The target is a putative 3-methyladenine DNA glycosylase from Bacteroidota, possibly one domain of it: MLSNDFFEREAPVVAKELIGKVVRRKYGNLWLAAAIVETEAYGSDKGNHAWLGRTAERESMWSPAGTIYMYMSQGGDSFNISVTGGGHVVLIKGGRPWIDKTSSIESLDAMQKLNPGAKGPRPAHKLLAGQALFARALDLKVSAWDGKQFDAEQFFIEDAGYRPKSIIRCRRLGLPKHRAPDLMLRYVDAAHLRSATQNPLGKKAWIAGKDYQRLSWEDLP

The starting binder is a nanobody, numbered sequentially along the chain shown: QVQLVESGGGVVQAGGSLRLSCAASGSGYEIEVMAWYRQAPGNVRRLVAAIFVADGATNYEDSVRGRFTISRDNAENTVSLQMNSLKPEDTAIYYCNVRSWDFRLRRFVRSWGQGTQVTVSS

Folding the sequences together gives this model.
């Protein structure tokens, strides 16, 4: 599992390097699993709720790096991890199912039952495509995990040997004009854009170098 | 009902290559995942590689990563496993597996092929 040293770095660095890492969650006798497809970094900028002040609901944001920060919104629970900087976090916005010897097809079955669509099961590439969907498909709840540490027997993130060939860097979603909406602090695995909350290359008006950047794995710092 | 036909197994020298093929047929389903499993003598059946139909996402067991490639032919609903740099440890019965949505039953169903023997001699 990733050590606390991994999270003891700046939000943009952690957000980028989390792309392609695998989240494991114990669920009965199964290990639910997803590869992280989409993250957002929240640092010292006004887009971060930390700029609104420290509250009991947000207290985990100021916990040591590697602390789980979860909160409930209108769409459901969301999964964040505290990083270096006091109140700085990385938001996990999207993922894709991961199948290997540890997390079998039965784990995919369980995730689809945990997060059904209105008309039936969500297709695998849409199952974790959004922050609330990610948390729901992995049975992650505020009451269970907010303020907690990762646990090798219950809930952790690991490097399972997948490396994205390229990453799309683009603007964070859902920020109003006064909350630093133009900062390029959203990271998406370029091979799995349909598993992001919003496909960053799906808009005809978006221009490479202006609205998004493609970073190759070899060019990453 | 999904019906699976496997082919391509056999005997090969260490360092050699084989290509397994599995064709899915029938109607009333939508395939979501196609996979290869293997079972070595005295062991349980284990995942080798999987491919998600909708987006082409792949997963590999660590011991085959870089040597094996799973791929899908969209036109013929066929999954293949290209096995390169074969080792005696790759000797096993290889099984095709398909996870599909059954429109009549309104649930996911897993279907298995009959298995094909791969033997890698030193």
């Amino acid at each position: 599992m990733l050590s606390n040293d991994f999270f003891e770095r700046e939000a943009p660095v952690v957000a980028k390097e989390l792309i392609g890492k695998v989240v494991r969650r114990k669920y009965g006798n199964l290990w639910l699993a997803a590869a992280i497809v989409e993250t957002e970094a929240y640092g010292s900028d006004k887009g971060n709720h930390a700029w609104l002040g420290r509250t009991a609901e947000r207290e985990s944001m100021w916990s040591p790096a590697g602390t789980i920060y979860m909160y409930m919104s209108q769409g459901g629970d969301s999964f964040n991890i505290s990083v270096t900087g006091g109140g700085h976090v990385v938001l996990i916005k999207g993922g894709r199912p991961w199948i290997d010897k540890t997390s079998s097809i039965e784990s995919l079955d369980a995730m689809q039952k945990l997060n059904p669509g209105a008309k039936g099961p969500r297709p695998a590439h849409k199952l974790l495509a959004g922050q609330a969907l990610f948390a729901r498909a992995l049975d992650l709840k505020v009451s269970a995990w907010d303020g907690k540490q990762f646990d090798a027997e219950q809930f952790f993130i690991e490097d399972a040997g997948y490396r994205p060939k390229s990453i799309i860097r683009c603007r964070r979603l859902g920020l109003p004009k006064h909350r630093a909406p133009d900062l390029m602090l959203r990271y998406v695995d370029a091979a799995h854009l349909r598993s992001a909350t919003q496909n960053p290359l799906g808009k005809k008006a978006w221009i490479a170098g202006k609205d998004y950047q493609r970073l190759s794995w070899e060019d990453l710092p | 009902q999904v019906q699976l036909v496997e082919s391509g197994g056999g005997v090969v020298q260490a360092g050699g290559s084989l290509r397994l093929s599995c064709a899915a047929s029938g109607s009333g389903y939508e395939i979501e995942v196609m996979a290869w499993y293997r079972q070595a003598p005295g062991n349980v059946r284990r995942l080798v590689a999987a491919i998600f139909v909708a987006d082409g996402a792949t997963n590999y067991e660590d011991s085959v990563r870089g040597r094996f490639t799973i791929s899908r032919d969209n036109a013929e609903n066929t999954v293949s496993l290209q096995m390169n740099s074969l080792k005696p440890e790759d000797t096993a019965i290889y099984y095709c597996n398909v996870r599909s949505w059954d429109f009549r039953l309104r649930r996911f169903v897993r279907s298995w092929g009959q298995g094909t023997q791969v033997t890698v001699s030193s």

Enzymes of this kind remove damaged bases from DNA. The structures and outcomes described here were all computed; nothing was measured, and whether any of these designs really binds is unknown.

The site on the target combines helix residues (I105, E106, L108, D109, Q112, A124, H125, R194), two strand residues (R96, P97) and loop residues (I99, D100, K101, P121, R122, P123, H192). It is a mixed surface. I99, I105 and L108 offer greasy patches, P121 a flat one, and E106 and D109 place two negative charges close by.

In the starting model, the binder reached this surface mainly through its three CDRs. In CDR1, E32 hydrogen-bonded to Q112 and to the backbone of A124. In CDR2, F52 sat against P97, I99, L108 and A124, A54 and D55 lay against H125, and N59 met W98 and I99, with a hydrogen bond to the backbone of I99. The backbone of A54 also hydrogen-bonded to R194. In CDR3, R99 formed a salt bridge with D109 and R110 formed one with E106, while W101 and F108 lay against P121. L47, from the framework, touched I99 and D100.

Each step below was compared with the reference, meaning the best design up to that point.

### Step 1: A57R and R110H

This step joined A57R in CDR2 to R110H in CDR3. Together they were predicted to bind far worse, and the reference stayed as it was. A57 had made only slight contact with the target's R96 and H192, whereas R110 lay against I105 and formed a salt bridge with E106. The double mutant gave no reliable placement at the site, so its new contacts cannot be read. One plausible problem is that R57 brought a positive charge near the target's own R96. The two mutations were never separated, so neither can be blamed.

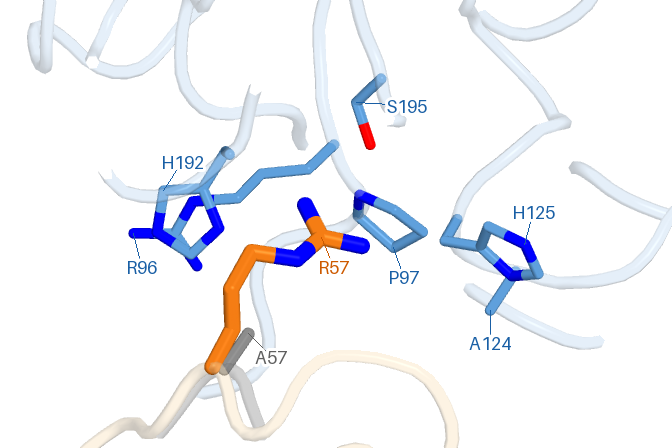
Close-up of A57R, laid onto the earlier design's pose, with the old side chain in gray, the new one in orange and target residues, including R96 and H192, in blue. Here and below, any dashes link polar atoms that lie close in one sampled model; the description keeps to bonds found in a majority of the models.

### Step 2: E32Q and F108W

Here E32Q in CDR1 was paired with F108W in CDR3. The predicted effect was strongly negative, and neither mutation was kept. In the reference, E32 hydrogen-bonded to Q112 and the backbone of A124, and F108 sat against Q112 and P121. The model could not place the variant with confidence, so the contacts do not explain the loss. Tryptophan is larger than phenylalanine and may not have fitted, but the pairing leaves open which change did the damage.

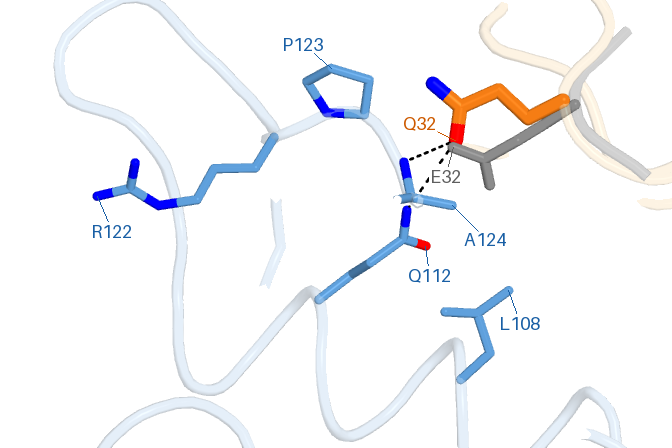
Close-up of E32Q, with target residues Q112, R122 and A124 among those drawn.

### Step 3: R110A

R110A cut the CDR3 arginine back to a single methyl group. It was predicted to impair binding, and R110 stayed in the reference. The arginine had covered I105 and paired with E106; alanine held no lasting contact with the target, and R99 also lost its contact with L108. The likely reason is simple: alanine is too short to replace what the longer side chain did.

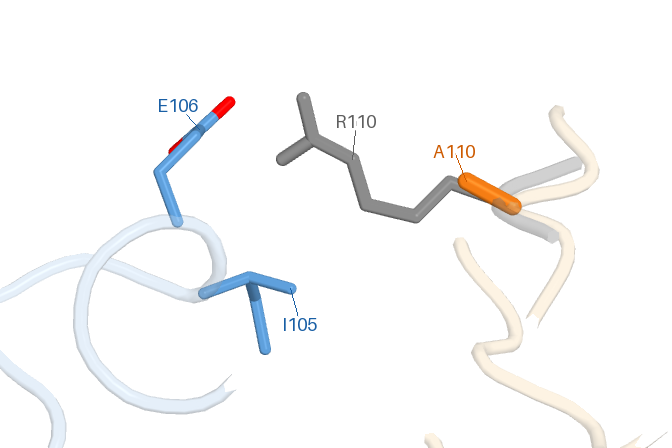
Close-up of R110A beside target residues I105 and E106.

### Step 4: R110Q

At the same position, R110Q kept a fairly long, polar side chain but removed the positive charge. By the score it was superior, and Q110 entered the reference. The modelled salt bridge with E106 disappeared, while the contact with I105 remained. Perhaps the charge of arginine cost more to bury than its pairing with E106 returned, an expense that neutral glutamine would avoid.

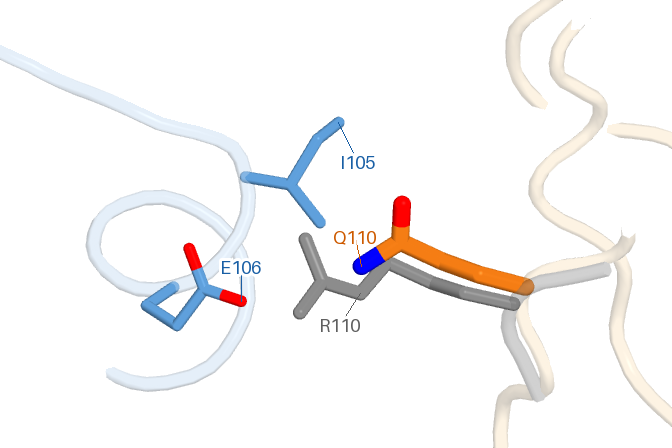
Close-up of R110Q beside target residues I105 and E106.

### Step 5: W101F

W101F exchanged one CDR3 aromatic for a smaller one. It made essentially no predicted difference, and the reference kept W101. Both side chains rested on P121, which suggests that either ring can cover this proline. Elsewhere in the model, D55 gained a hydrogen bond to H192 and R99 a contact with D109, but neither gain showed up in the overall result.

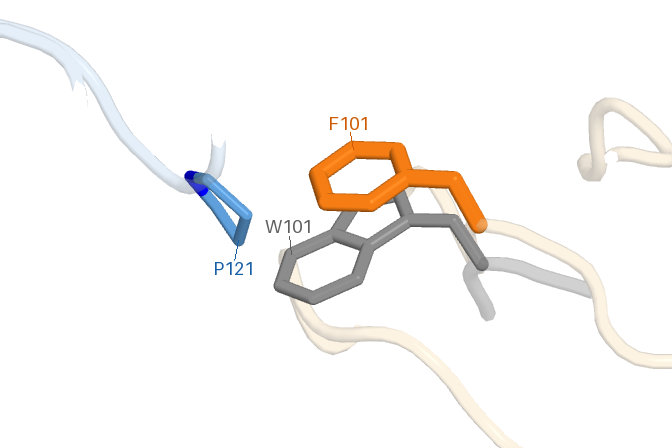
Close-up of W101F beside target residue P121.

### Step 6: R99Y

R99Y replaced another CDR3 arginine, this time with an aromatic residue that can still hydrogen-bond. The mutation was predicted to improve binding, and Y99 joined Q110 in the reference. R99 had touched I105 and L108, formed a salt bridge with D109 and hydrogen-bonded to Q112. Y99 kept both greasy neighbors, lay against D109 as well, and hydrogen-bonded to it. V33 in CDR1 also came into contact with I99 and I105. Tyrosine probably suits this spot because its ring can cover the greasy residues while its hydroxyl group serves the acidic one.

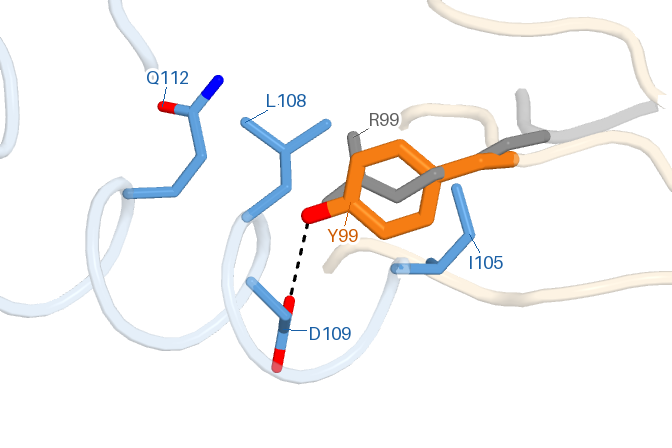
Close-up of R99Y, with target residues I105, L108, D109 and Q112 drawn.

### Step 7: Y99W

Y99W kept an aromatic side chain at position 99 but made it bulkier. The variant was predicted to bind far worse, so Y99 remained. W99 still touched I105, L108 and D109, but its hydrogen bond went to Q112 instead of D109, and E32 lost its contact with A124. Covering the greasy patch was evidently not enough by itself; the extra bulk, the lost bond to D109, or both may have been responsible.

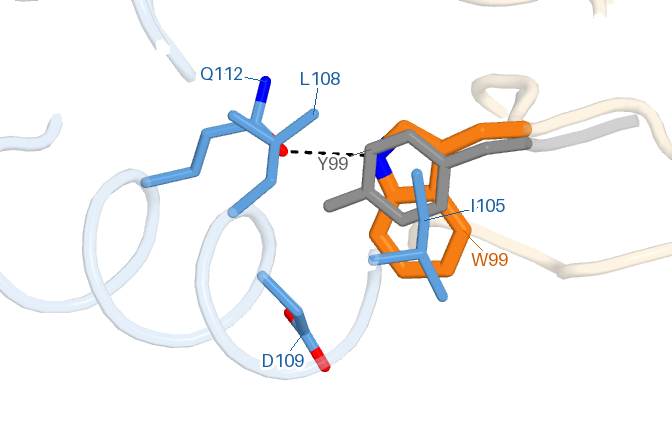
Close-up of Y99W, with target residues I105, L108, D109 and Q112 drawn.

### Step 8: Q110R

Q110R put the original arginine back, now alongside Y99. It was inferior by the score, and the reference held on to Q110. By this point Q110 was modelled against I105 with a hydrogen bond to E106. R110 recovered the salt bridge with E106 and kept I105, but V33 lost its own contact with I105. As in step 4, the cost of burying a full charge is a reasonable explanation, and the preference for glutamine held with either residue at position 99.

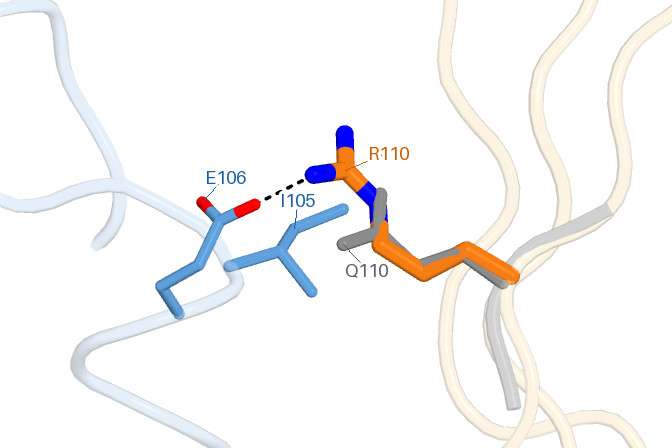
Close-up of Q110R beside target residues I105 and E106.

### Step 9: N59I

N59I turned a polar CDR2 residue into a greasy, branched one. Predicted binding became far worse, and N59 was retained. The contacts give little help here, since both asparagine and isoleucine lay against W98 and I99. Isoleucine's branched bulk may simply have been hard to accommodate.

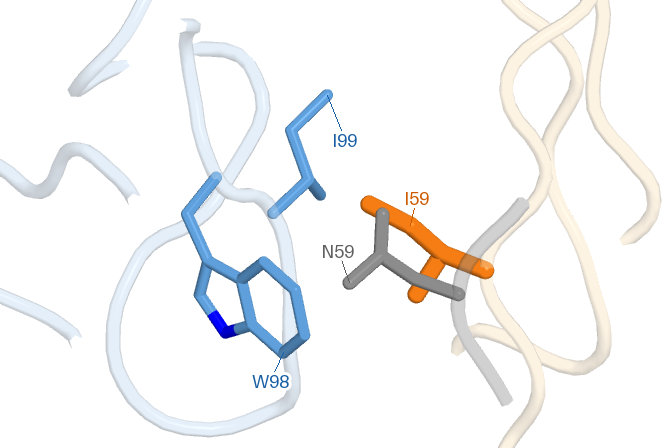
Close-up of N59I beside target residues W98 and I99.

### Step 10: N59V

N59V tried a slightly smaller branched side chain at that position. This too was predicted to impair binding, though less severely than isoleucine, and N59 stayed. Valine kept I99 but lost W98. The result is consistent with branched, greasy side chains being a poor match for this spot.

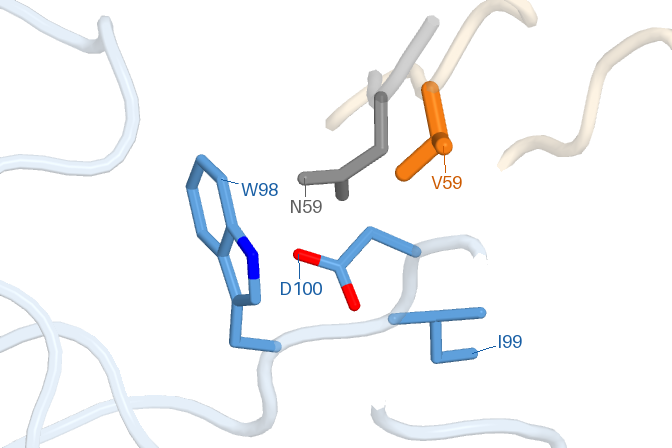
Close-up of N59V, with target residues W98, I99 and D100 drawn.

### Step 11: F108I

F108I removed the aromatic ring from position 108 of CDR3 but left the residue greasy. The predicted effect was strongly negative, and F108 was kept. The phenylalanine had lain against Q112 and P121, whereas the isoleucine variant had no dependable pose to compare. With only one residue changed, the loss belongs to this mutation, and a flat ring may be what the proline surface needs.

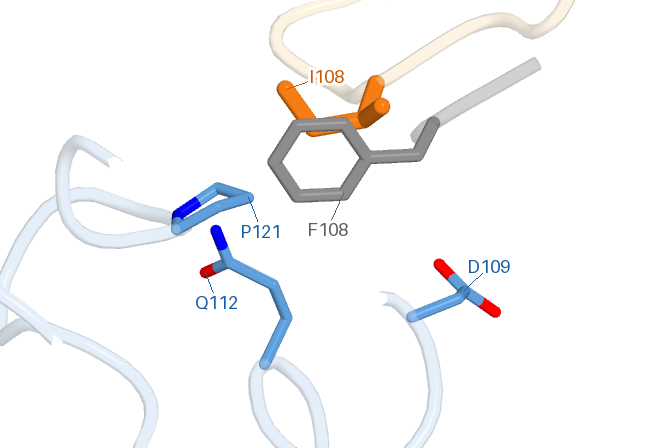
Close-up of F108I, with target residues D109, Q112 and P121 drawn.

### Step 12: E32Q and N59A

E32Q returned, this time with N59A in CDR2. The pair was predicted to bind better, and both mutations entered the reference. Q32 kept the hydrogen bond to Q112 and the contact with A124, while its bond to the backbone of A124 gave way to one with the backbone of R122. A59 made only slight contact with I99. V33 lost I105 and L47 lost I99, so the gain did not come from a larger number of contacts. Glutamine may have helped by keeping the polar bonds without a charge to bury, but the step does not show how much either mutation contributed.

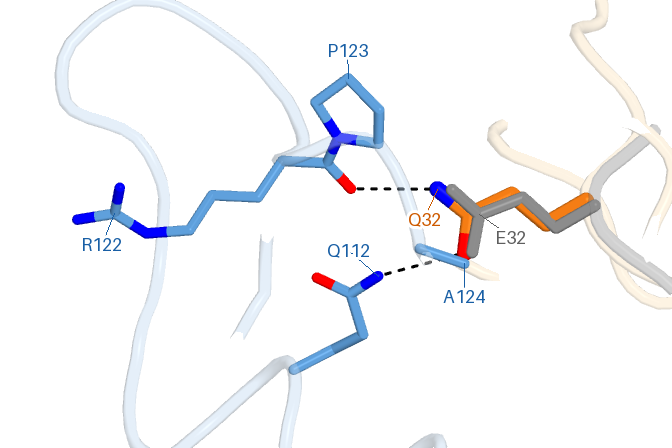
Close-up of E32Q, with target residues Q112, R122, P123 and A124 drawn.

### Step 13: R106E

R106E reversed the charge of a CDR3 residue. The score hardly moved, and R106 was left in place. Neither the arginine nor the glutamate held a lasting contact with the target, which fits the lack of effect.

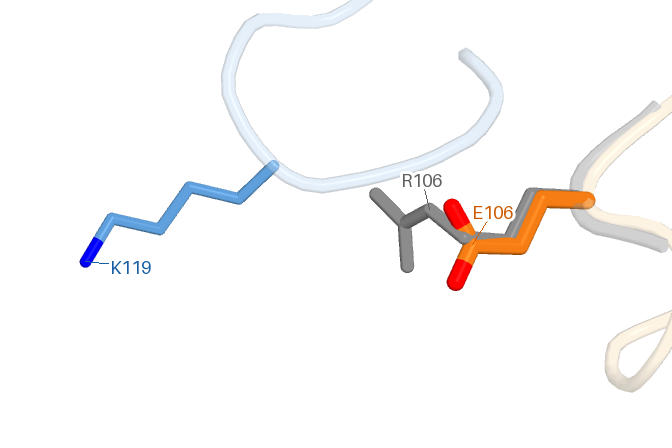
Close-up of R106E, with target residue K119 drawn.

### Step 14: R106Q and F108Q

R106Q was combined with F108Q, which put a polar side chain where the phenylalanine had been. The double mutant was far inferior by the score, and the reference did not change. R106 had no steady partner to lose, but F108 had Q112 and P121. The variant's pose was too uncertain to interpret. Loss of the aromatic ring is the likelier cause, given steps 11 and 13, although the pair was not split.

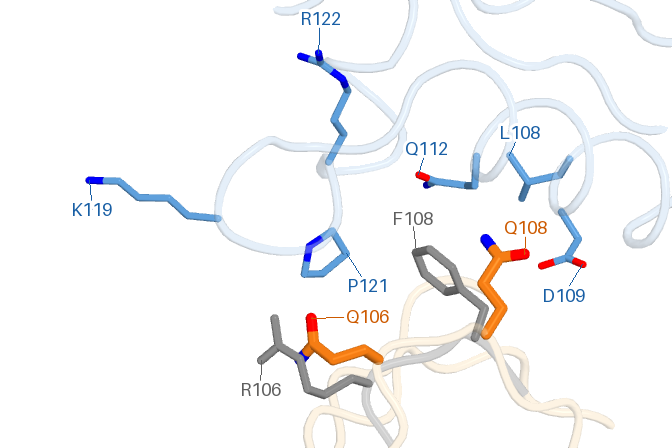
Close-up of F108Q and R106Q, laid onto the earlier design's pose, with target residues including Q112, K119 and P121.

### Step 15: Y99D

Y99D swapped the tyrosine for a short, negatively charged side chain. It was predicted to bind far worse, and Y99 stayed. Y99 had covered I105 and L108 and hydrogen-bonded to D109; no trustworthy arrangement emerged for D99. An aspartate here would offer no ring to the greasy residues and would probably be repelled by D109.

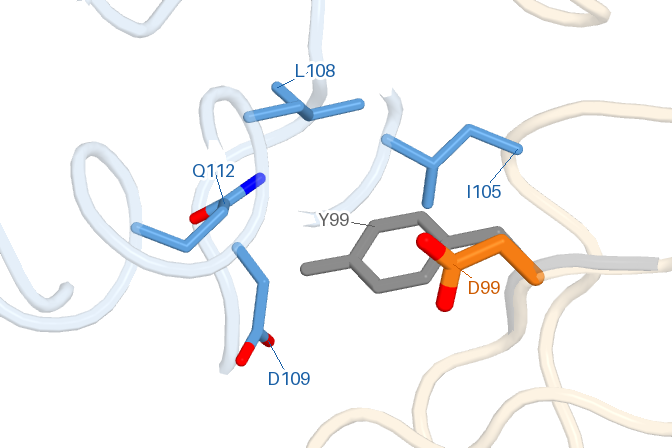
Close-up of Y99D, laid onto the earlier design's pose, with target residues I105, L108, D109 and Q112 drawn.

### Step 16: Q32I

Q32I made position 32 greasy. The mutation was predicted to impair binding, so Q32 remained. Its hydrogen bonds to Q112 and the backbone of R122 were lost, leaving isoleucine with only light contact to Q112 and A124. V33 gained I105 and F52 gained L108, yet this did not make up the difference. Isoleucine cannot hydrogen-bond through its side chain, which probably explains the loss.

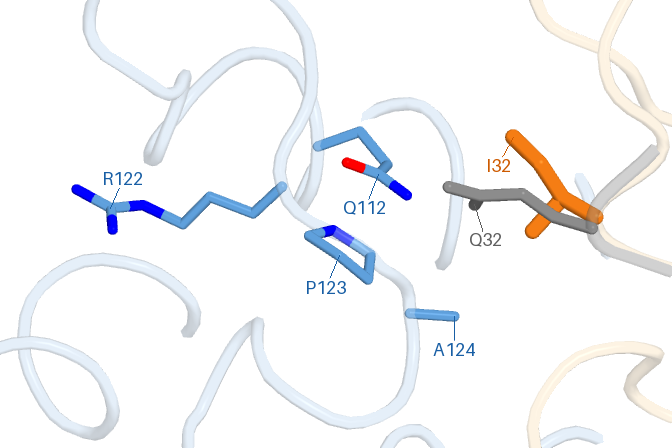
Close-up of Q32I, with target residues Q112, R122, P123 and A124 drawn.

### Step 17: V33I and W101F

V33I lengthened a greasy CDR1 side chain, and W101F was tried again beside it. Together they were predicted to bind far worse, and neither was adopted. V33 had touched I99; I33 moved to I105 and L108, while F101 stayed on P121. Q32 lost its contact with A124 and its bonds to Q112 and the backbone of R122, gaining one to the backbone of A124. W101F had been neutral alone in an earlier reference, so suspicion falls on V33I, perhaps because its extra bulk disturbed Q32. That remains unproven.

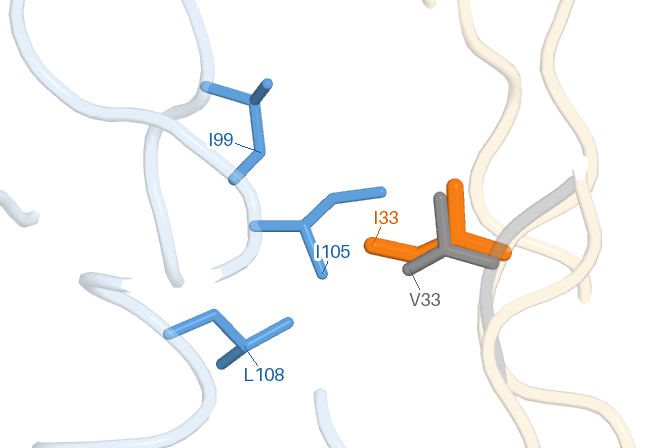
Close-up of V33I, with target residues I99, I105 and L108 drawn.

### The resulting design

The best design overall was the reference from step 12, carrying E32Q, N59A, R99Y and R110Q. It was predicted to bind far better than the starting nanobody, with a confidently modelled interface: QVQLVESGGGVVQAGGSLRLSCAASGSGYEIQVMAWYRQAPGNVRRLVAAIFVADGATAYEDSVRGRFTISRDNAENTVSLQMNSLKPEDTAIYYCNVYSWDFRLRRFVQSWGQGTQVTVSS

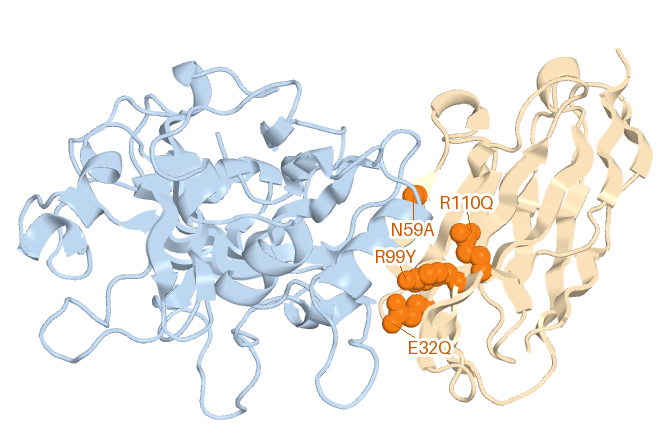
The whole final complex, with the target in pale blue, the binder in pale orange and the side chains that differ from the start shown as orange spheres.

### What this target wants from a binder

The predictions favor a CDR3 that meets the target with aromatic and neutral polar side chains. Position 99 carries much of the interface and favors tyrosine, which covers I105 and L108 and hydrogen-bonds to D109. Arginine, tryptophan and aspartate all scored lower there. Position 110 favors glutamine, long enough to reach I105 and E106 but uncharged; arginine was worse in two backgrounds, and alanine worse still than arginine. Position 108 favors phenylalanine against P121 and Q112. Isoleucine failed there by itself, while tryptophan and glutamine failed only in pairs. At 101, tryptophan and phenylalanine were interchangeable when tested alone.

In CDR1, position 32 favors a side chain that can hydrogen-bond, and glutamine clearly outscored isoleucine. Its advantage over glutamate is less certain, because it was gained together with N59A. Valine at 33 is the safer choice, though isoleucine was tested only in a pair. In CDR2, position 59 disfavors branched, greasy side chains; alanine is acceptable in the company of Q32, but its own effect is unknown. Position 106 appears free to vary between arginine and glutamate.

The main things to avoid are trusting a salt bridge to pay for itself, adding bulk where the fit is already close, and removing the rings at 99 and 108.